# Side-chain substitutions in a minibinder against an Asgard TrmB domain protein

The target is a transcription regulator TrmB N-terminal domain-containing protein from the Asgard group.

Target sequence: MADLDSREIYQLLLAISSYTELKRKILMCLAHVYPQAVSGVQLSKMIGYSGQARTLYRGVLDRLKADKVILLDKLTPKLYSIRINHNHHLMNMLVELAQKWGNSLKEKYDVILQKDEQNE

Starting binder, 79 residues: MTKKEIKEAAKIAAKNPESEEVKKIIKSMSDDDHFLFLREYKKISSTIDTIKMSVFVLEQMKNGDSKLELLFRVLLMLN

Modelled complex:
């Protein structure tokens, strides 16, 4: 963790930046709550998604599952369990960062980012 | 550093990234200045160039909590 080299840092930043904003929010949220799994309803609330569930699953979550960055398990015909795939090496790194810094930085960075955008 | 100074540093870095001049400027920055610098750099640079500059800034920092904190802030910024 503390000894990440520049190549690993580059690979993580490149991988995350290649996703859409929605996909990045999903990964950050899932990494933050790992090892906890969430439902589609819980995830939608966490990321502020207001679209249709079918669009979320078919357009976004299935692609993240295909990239092996999340686990998407069917618990019942209508209920899925969604969790970060900690076995993916970049997701393992993301989990460590999100858990160590996510809670302590959330309010600080949200306020700073919003304030700068208005004052610029 | 002031907001004006950070913006000027970002412009210098965009024209001549990874130069000794930019390296000196980065080493003089506080941890908050590093993030503000990268945010200004992002406004005038491609995503790939911003990632490369972020790595360059992180390389100038000692390993430890400050470096990891900046990495996490950059991950949020690229969101």
């Amino acid at each position: 963790m503390a000894d990440l080299d520049s190549r690993e840092i580059y690979q993580l930043l490149l991988a995350i930046s290649s996703y859409t904003e929605l996909k990045r929010k999903i990964l950050m949220c899932l990494a933050h709550v790992y090892p906890q799994a969430v439902s589609g309803v819980q995830l939608s609330k966490m990321i502020g998604y207001s679209g249709q569930a079918r669009t979320l699953y078919r357009g976004v979550l299935d692609r993240l599952k295909a990239d092996k960055v999340i686990l998407l398990d069917k618990l019942t015909p209508k209920l899925y369990s969604i969790r970060i795939n900690h076995n993916h090496h970049l997701m393992n790194m993301l989990v460590e960062l999100a858990q160590k810094w996510g809670n302590s930085l959330k309010e600080k960075y949200d306020v700073i980012l919003q304030k700068d955008e208005q004052n610029e | 550093m002031t907001k004006k100074e950070i913006k000027e540093a970002a412009k210098i870095a965009a024209k001549n990234p990874e130069s000794e001049e930019v390296k000196k400027i980065i080493k003089s920055m506080s941890d908050d200045d590093h993030f503000l610098f990268l945010r200004e750099y992002k406004k005038i640079s491609s995503t790939i160039d911003t990632i490369k500059m972020s790595v360059f800034v992180l390389e100038q920092m000692k390993n430890g909590d400050s470096k990891l904190e900046l990495l996490f802030r950059v991950l949020l910024m690229l969101n």

The site is mostly helical. Target I9, Y10, L12, L13, L14 and I16 form a hydrophobic surface that continues across target M28, L97, A98, W101 and L105. Charged target residues, including D3, R24, E96, K100 and K108, lie around it. The binder meets this surface mainly with helices 4 and 5.

All structures and binding effects described here are computed predictions, not experimental measurements. Each mutant is built on and compared with the working design, meaning the best sequence so far.

## 1. D65->E

The D65->E mutant shows better predicted binding than the starting design. In binder helix 5, D65 forms a salt bridge with target K100 and rests against target W101. Glutamate, longer by one methylene, keeps the bridge and packs against the lysine instead of the tryptophan.

Since the charge is unchanged, the gain may reflect a better local fit or glutamate's greater preference for helices. E65 is carried forward.

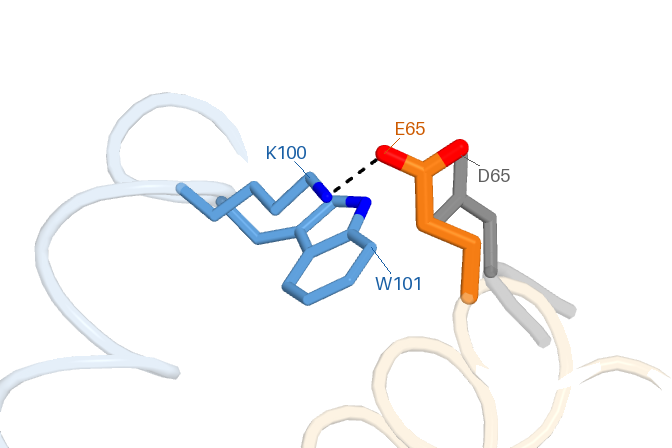
D65->E beside target K100 and W101, with the old side chain gray, the new one orange and target residues blue. The close-ups each come from a single predicted structure, whose polar contacts are dashed; some don't hold up in repeat predictions, and the text doesn't count them.

## 2. S54->V

The substitution S54->V is made, and the predicted outcome is a decline in binding. Serine in binder helix 4 only grazes target L13, whereas valine packs against it. Elsewhere, binder V74 loses that same leucine and binder E65 loses its salt bridge, while binder E69 gains one with target K108.

The new contact may come at the expense of existing packing. The working design keeps S54.

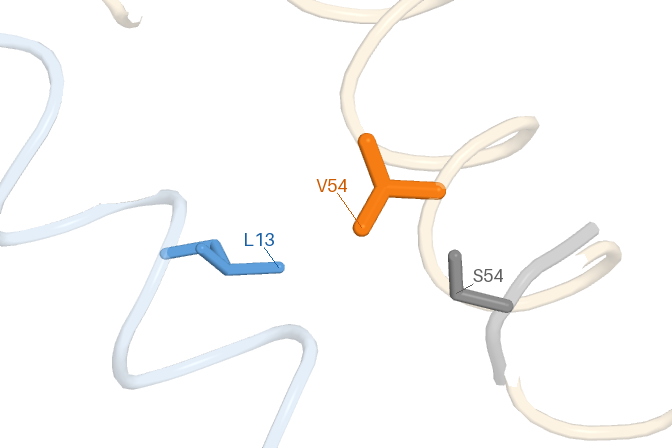
S54->V with target L13.

## 3. K52->Y and L68->I

The mutant with K52->Y and L68->I is expected to bind far worse. In binder helix 4, tyrosine lies against target Y10, which lysine hardly reached. In helix 5, isoleucine keeps target W101 but trades target L4 and L97 for M1 and K100. The salt bridge from binder E65 also disappears.

Isoleucine branches closer to the backbone than leucine and may fit less well, but neither substitution is tested alone. Both are dropped.

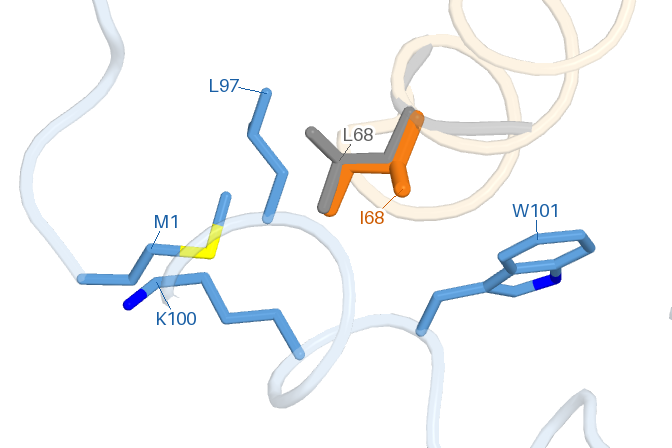
L68->I with target M1, L97, K100 and W101, the old binder overlaid on the new pose.

## 4. L76->R

Upon L76->R, the complex is predicted to form far less readily. In the working design, this helix 5 leucine lies against target K108 and Y109. Arginine finds no lasting partner.

Leucine can pack along the hydrocarbon portion of a lysine, whereas arginine brings a like charge toward it. Lost packing and repulsion could both contribute, and L76 stays.

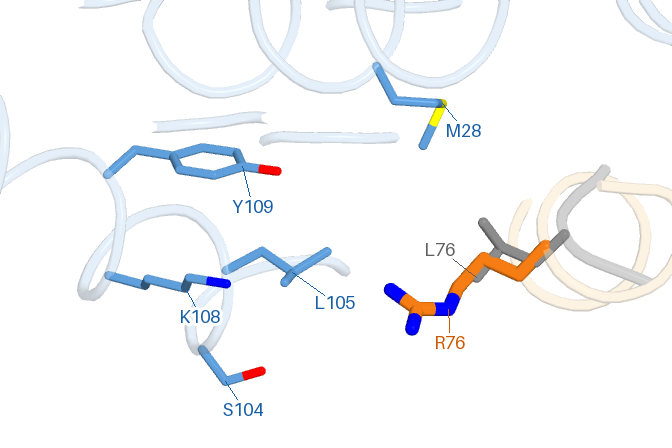
L76->R with target M28, S104, L105, K108 and Y109.

## 5. K67->L

Carrying K67->L, the binder forms a much weaker predicted interaction than the working design does. The helix 5 lysine packs against target L4, but leucine only brushes it. A salt bridge appears between binder R39 and target D116 without rescuing the result.

Lysine's reach or charge may be what suits this position, since greater hydrophobicity brings no better packing. K67 is retained.

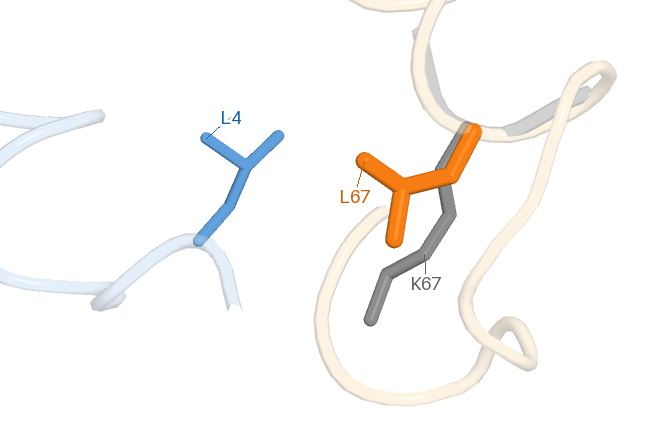
K67->L with target L4, the old binder overlaid on the new pose.

## 6. E65->A

With E65->A, the binder's modelled hold on the target is about unchanged. Alanine gives up both the packing and the salt bridge with target K100 and makes no consistent contact of its own.

The bridge therefore seems dispensable. Alanine and glutamate both favor helices more than aspartate does, which could explain their similar performance. With no clear gain, the working design keeps E65.

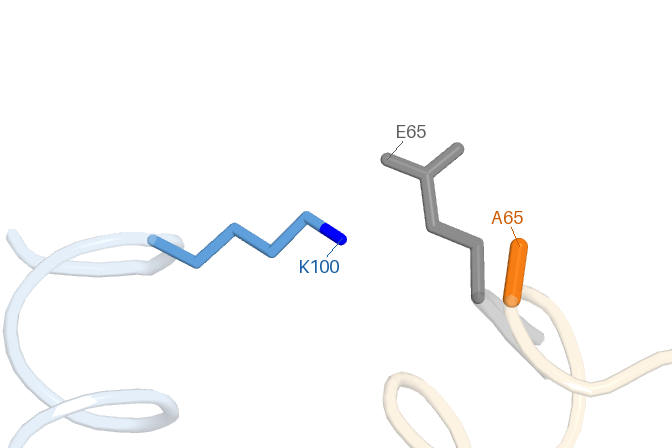
E65->A with target K100.

## 7. F72->M

The F72->M mutant shows poorer predicted binding. From binder helix 5, phenylalanine spans target M28, L97, A98, W101 and L105. Methionine reaches all but the last. Binder L68 and L71 also lose target L4 and I9, respectively, and binder E65 loses its salt bridge, although binder L68 gains target K100 and binder L76 gains target W101.

A broad, rigid ring probably fills this surface better than a flexible chain. F72 stays.

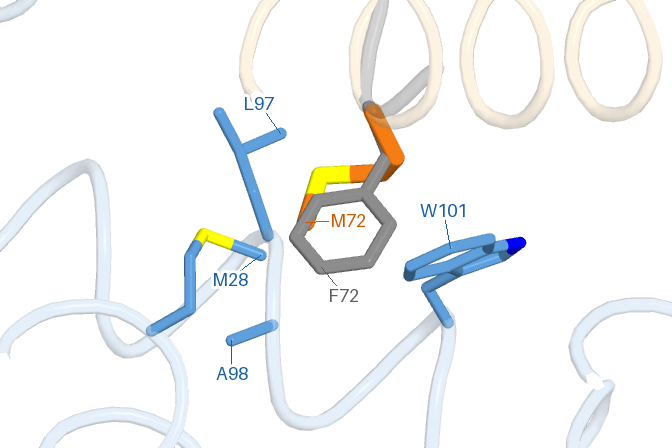
F72->M with target M28, L97, A98 and W101, the old binder overlaid on the new pose.

## 8. T47->F and I51->V

T47->F and I51->V are made together, and the computed outcome is a steep decline in binding. In binder helix 4, T47 originally skims target S17, while I51 nestles among target Y10, L13 and L14. The mutant cannot be placed reliably on the target, so its contacts are unknown.

Phenylalanine might crowd the interface, or valine might leave a gap, but their effects cannot be separated. Neither is kept.

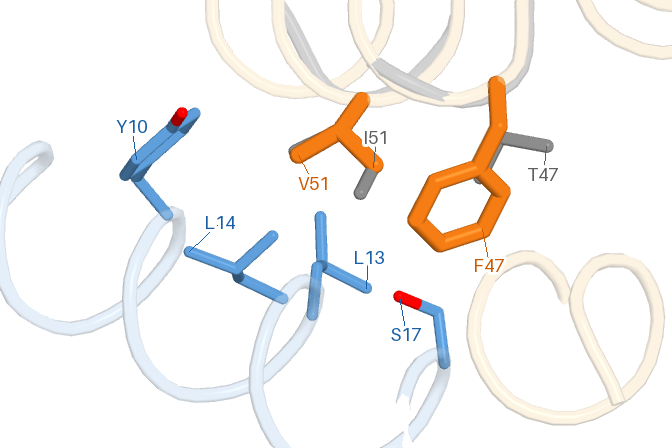
T47->F and I51->V with target Y10, L13, L14 and S17, the mutant overlaid on the earlier pose.

## 9. L75->V

The L75->V mutant is expected to bind worse. Leucine extends from binder helix 5 to target L12, L13 and I16. Valine contacts target M28 instead, and binder E65 loses its salt bridge.

Both side chains are hydrophobic, so the likely problem is valine's shorter reach, perhaps together with its weaker helix preference. L75 remains.

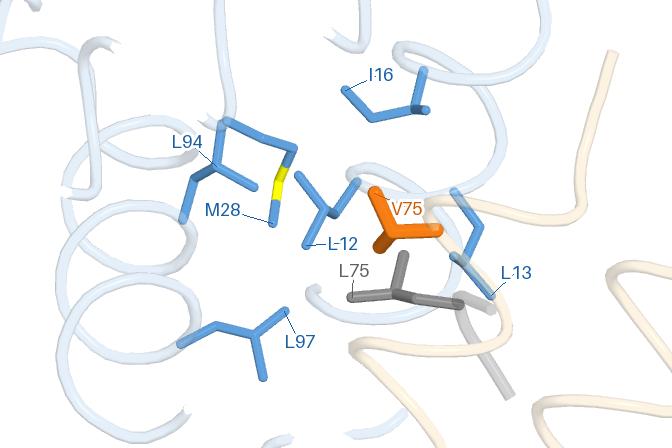
L75->V with target L12, L13, I16, M28, L94 and L97.

## 10. K67->M and L75->E

Upon K67->M and L75->E, the complex is predicted to form much less readily. Binder K67 previously met target L4, and binder L75 met target L12, L13 and I16. No dependable bound arrangement emerges for the mutant.

Burying a carboxylate among hydrocarbons is usually costly, which makes glutamate a plausible cause. Replacing the lysine may also matter, as it did in mutant 5. Both substitutions are discarded.

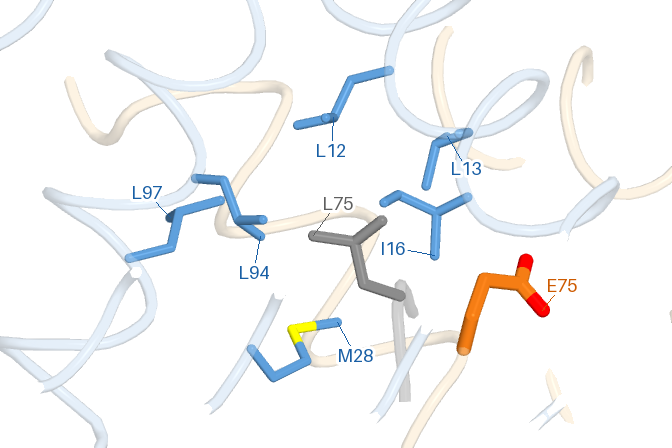
L75->E with target L12, L13, I16, M28, L94 and L97, the mutant overlaid on the earlier pose.

## 11. E69->H

Carrying E69->H, the binder forms a stronger predicted interaction than the working design does. Both side chains rest on target W101 from binder helix 5, so the contacts alone do not explain the gain.

Histidine's flat, polar ring may suit the tryptophan better than a carboxylate does. H69 joins E65 in the working design.

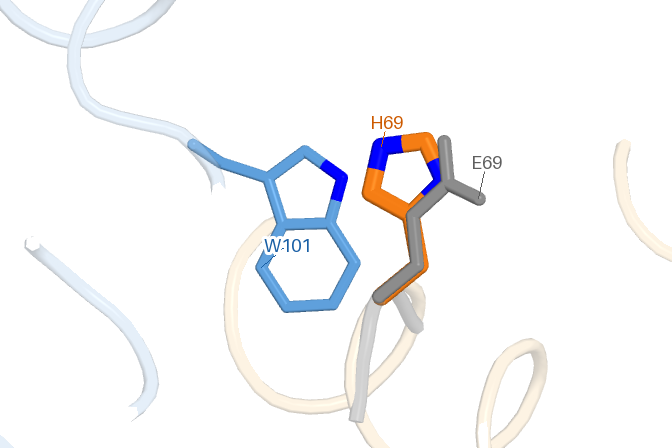
E69->H with target W101.

## 12. H69->L

With H69->L, the binder's modelled hold loosens sharply. Leucine still contacts target W101, and binder F72 even picks up target M28, which it does not contact in the current working design.

These contacts leave the loss unexplained. Histidine's shape or polarity may supply something that an aliphatic chain cannot, and H69 is kept.

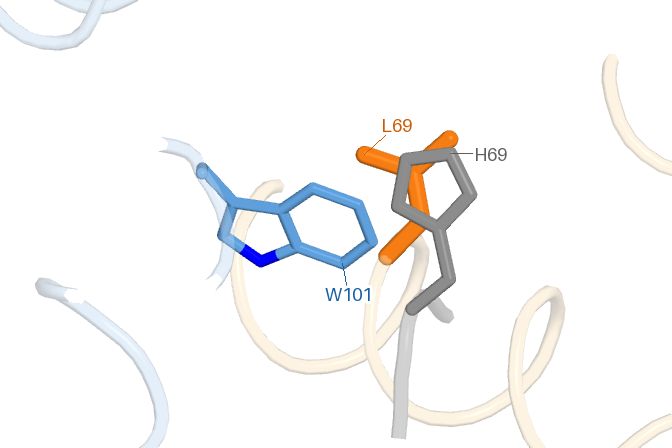
H69->L with target W101.

## 13. H69->V

The H69->V mutant shows far poorer predicted binding. Valine leaves target W101 and only grazes target L105 and K108. The binder shifts, its F72 gaining target M28 while its L76 loses target K108.

Together with the leucine result, this suggests that hydrophobicity alone does not satisfy binder position 69. Histidine stays.

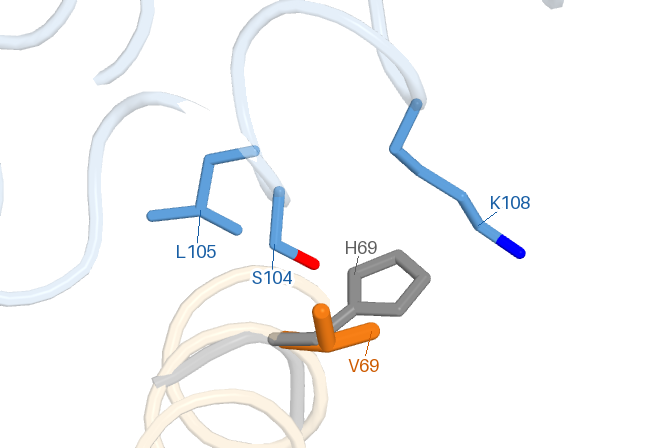
H69->V with target S104, L105 and K108, the old binder overlaid on the new pose.

## 14. N63->P and L68->R

N63->P and L68->R are made together, and the predicted outcome is improved binding. In the binder loop before helix 5, asparagine has no stable partner, whereas proline rests against target D3. Arginine preserves leucine's packing with target L4, L97 and W101. It also hydrogen-bonds to the backbone of target A2, a residue leucine simply packed against, and forms a salt bridge with target E96. Nearby, binder K67 gains a salt bridge with target D3, and binder E65 gains packing against target K100.

Arginine's stem appears to stand in for leucine while its tip reaches polar partners, and proline may stiffen the loop. The gain cannot be assigned to either alone. Both enter the working design.

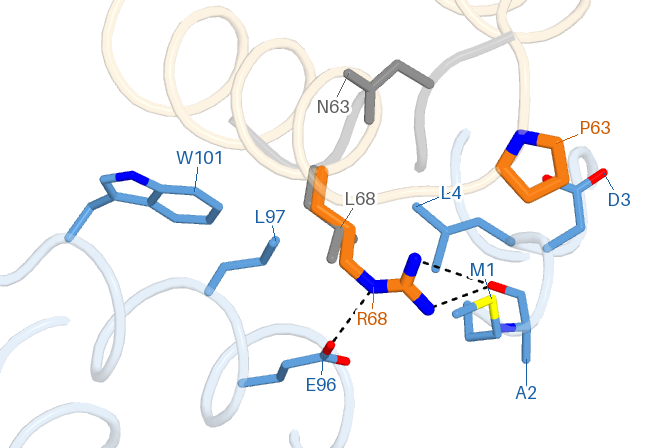
N63->P and L68->R with target M1, A2, D3, L4, E96, L97 and W101.

## 15. I51->K

The I51->K mutant is expected to bind far worse. Isoleucine in binder helix 4 sits against target Y10, L13 and L14, and with lysine there the binder has no reliable placement.

A charge probably cannot be accommodated in this nonpolar patch. Mutant 8 also altered this position, consistent with a need for isoleucine's bulk and hydrophobicity. I51 is retained.

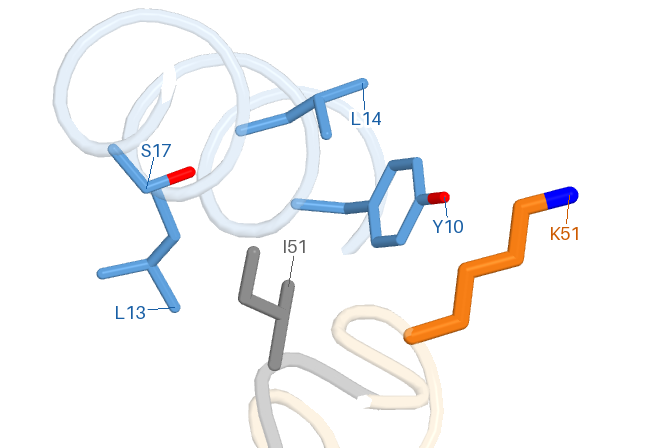
I51->K with target Y10, L13, L14 and S17, the mutant overlaid on the earlier pose.

## 16. L78->M

Upon L78->M, the complex is predicted to form about as readily as before. At the end of binder helix 5, leucine contacts target L13, while methionine contacts target S17.

Several other binder residues cover target L13, which may make this exchange tolerable. The working design keeps L78.

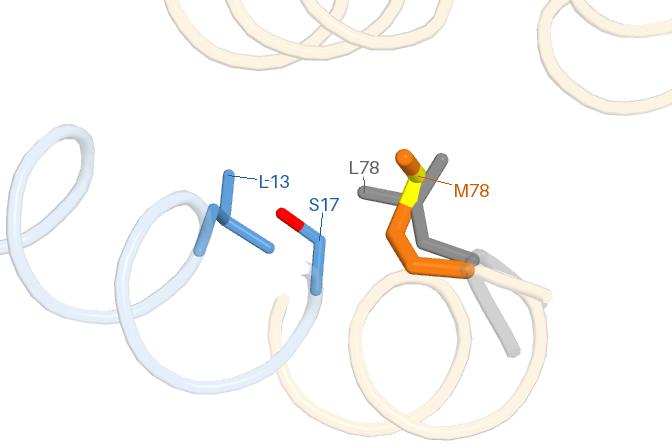
L78->M with target L13 and S17.

## 17. E65->Y

Carrying E65->Y, the binder forms a far weaker predicted interaction than the working design does. Tyrosine keeps contact with target W101 but loses the packing and salt bridge with target K100. Binder F72 gains target G102, while binder L76 loses its packing against target S104 and a backbone hydrogen bond to target K108.

Because alanine was tolerated here in an earlier working design, the missing bridge is unlikely to be the whole explanation. The bulky ring may disturb how helix 5 sits. E65 stays.

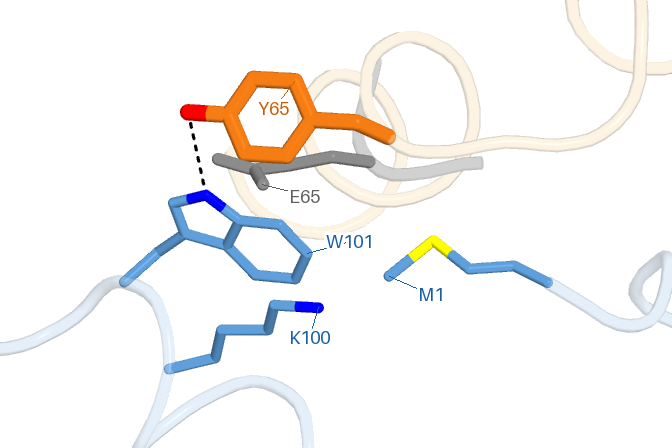
E65->Y with target M1, K100 and W101.

## The final design and what the target wants

The best design is mutant 14, which carries N63->P, D65->E, L68->R and E69->H. It is predicted to bind far better than the starting design, and its interface is modelled with confidence.

Final sequence: MTKKEIKEAAKIAAKNPESEEVKKIIKSMSDDDHFLFLREYKKISSTIDTIKMSVFVLEQMKPGESKRHLLFRVLLMLN

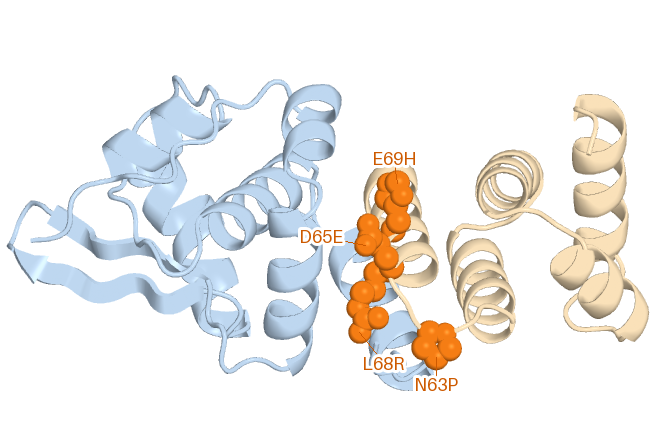
The final complex, with the target pale blue, the binder pale orange and side chains that differ from the start as orange spheres.

The predictions favor a hydrophobic center with well-matched shapes: binder I51 against target Y10, L13 and L14, binder L75 against target L12, L13 and I16, and the ring of binder F72 against target L97, A98, W101 and L105. Binder V55, L58, L71, V74 and L78 extend this surface, and binder L76 supplies uncharged packing beside target K108.

Around that center, they favor polar side chains that can also pack: binder H69 on target W101, binder K67 by target D3 and L4, and binder R68 reaching target A2 and E96, tested only together with binder P63. Binder position 65 accepts glutamate or alanine, and position 78 leucine or methionine.

On the binder, the predictions argue against positive charge at 51 or 76, a shorter or probably an acidic side chain at 75, methionine at 72 and tyrosine at 65. They also discourage adding hydrophobicity for its own sake, whether as valine at 54, leucine at 67, or either at 69.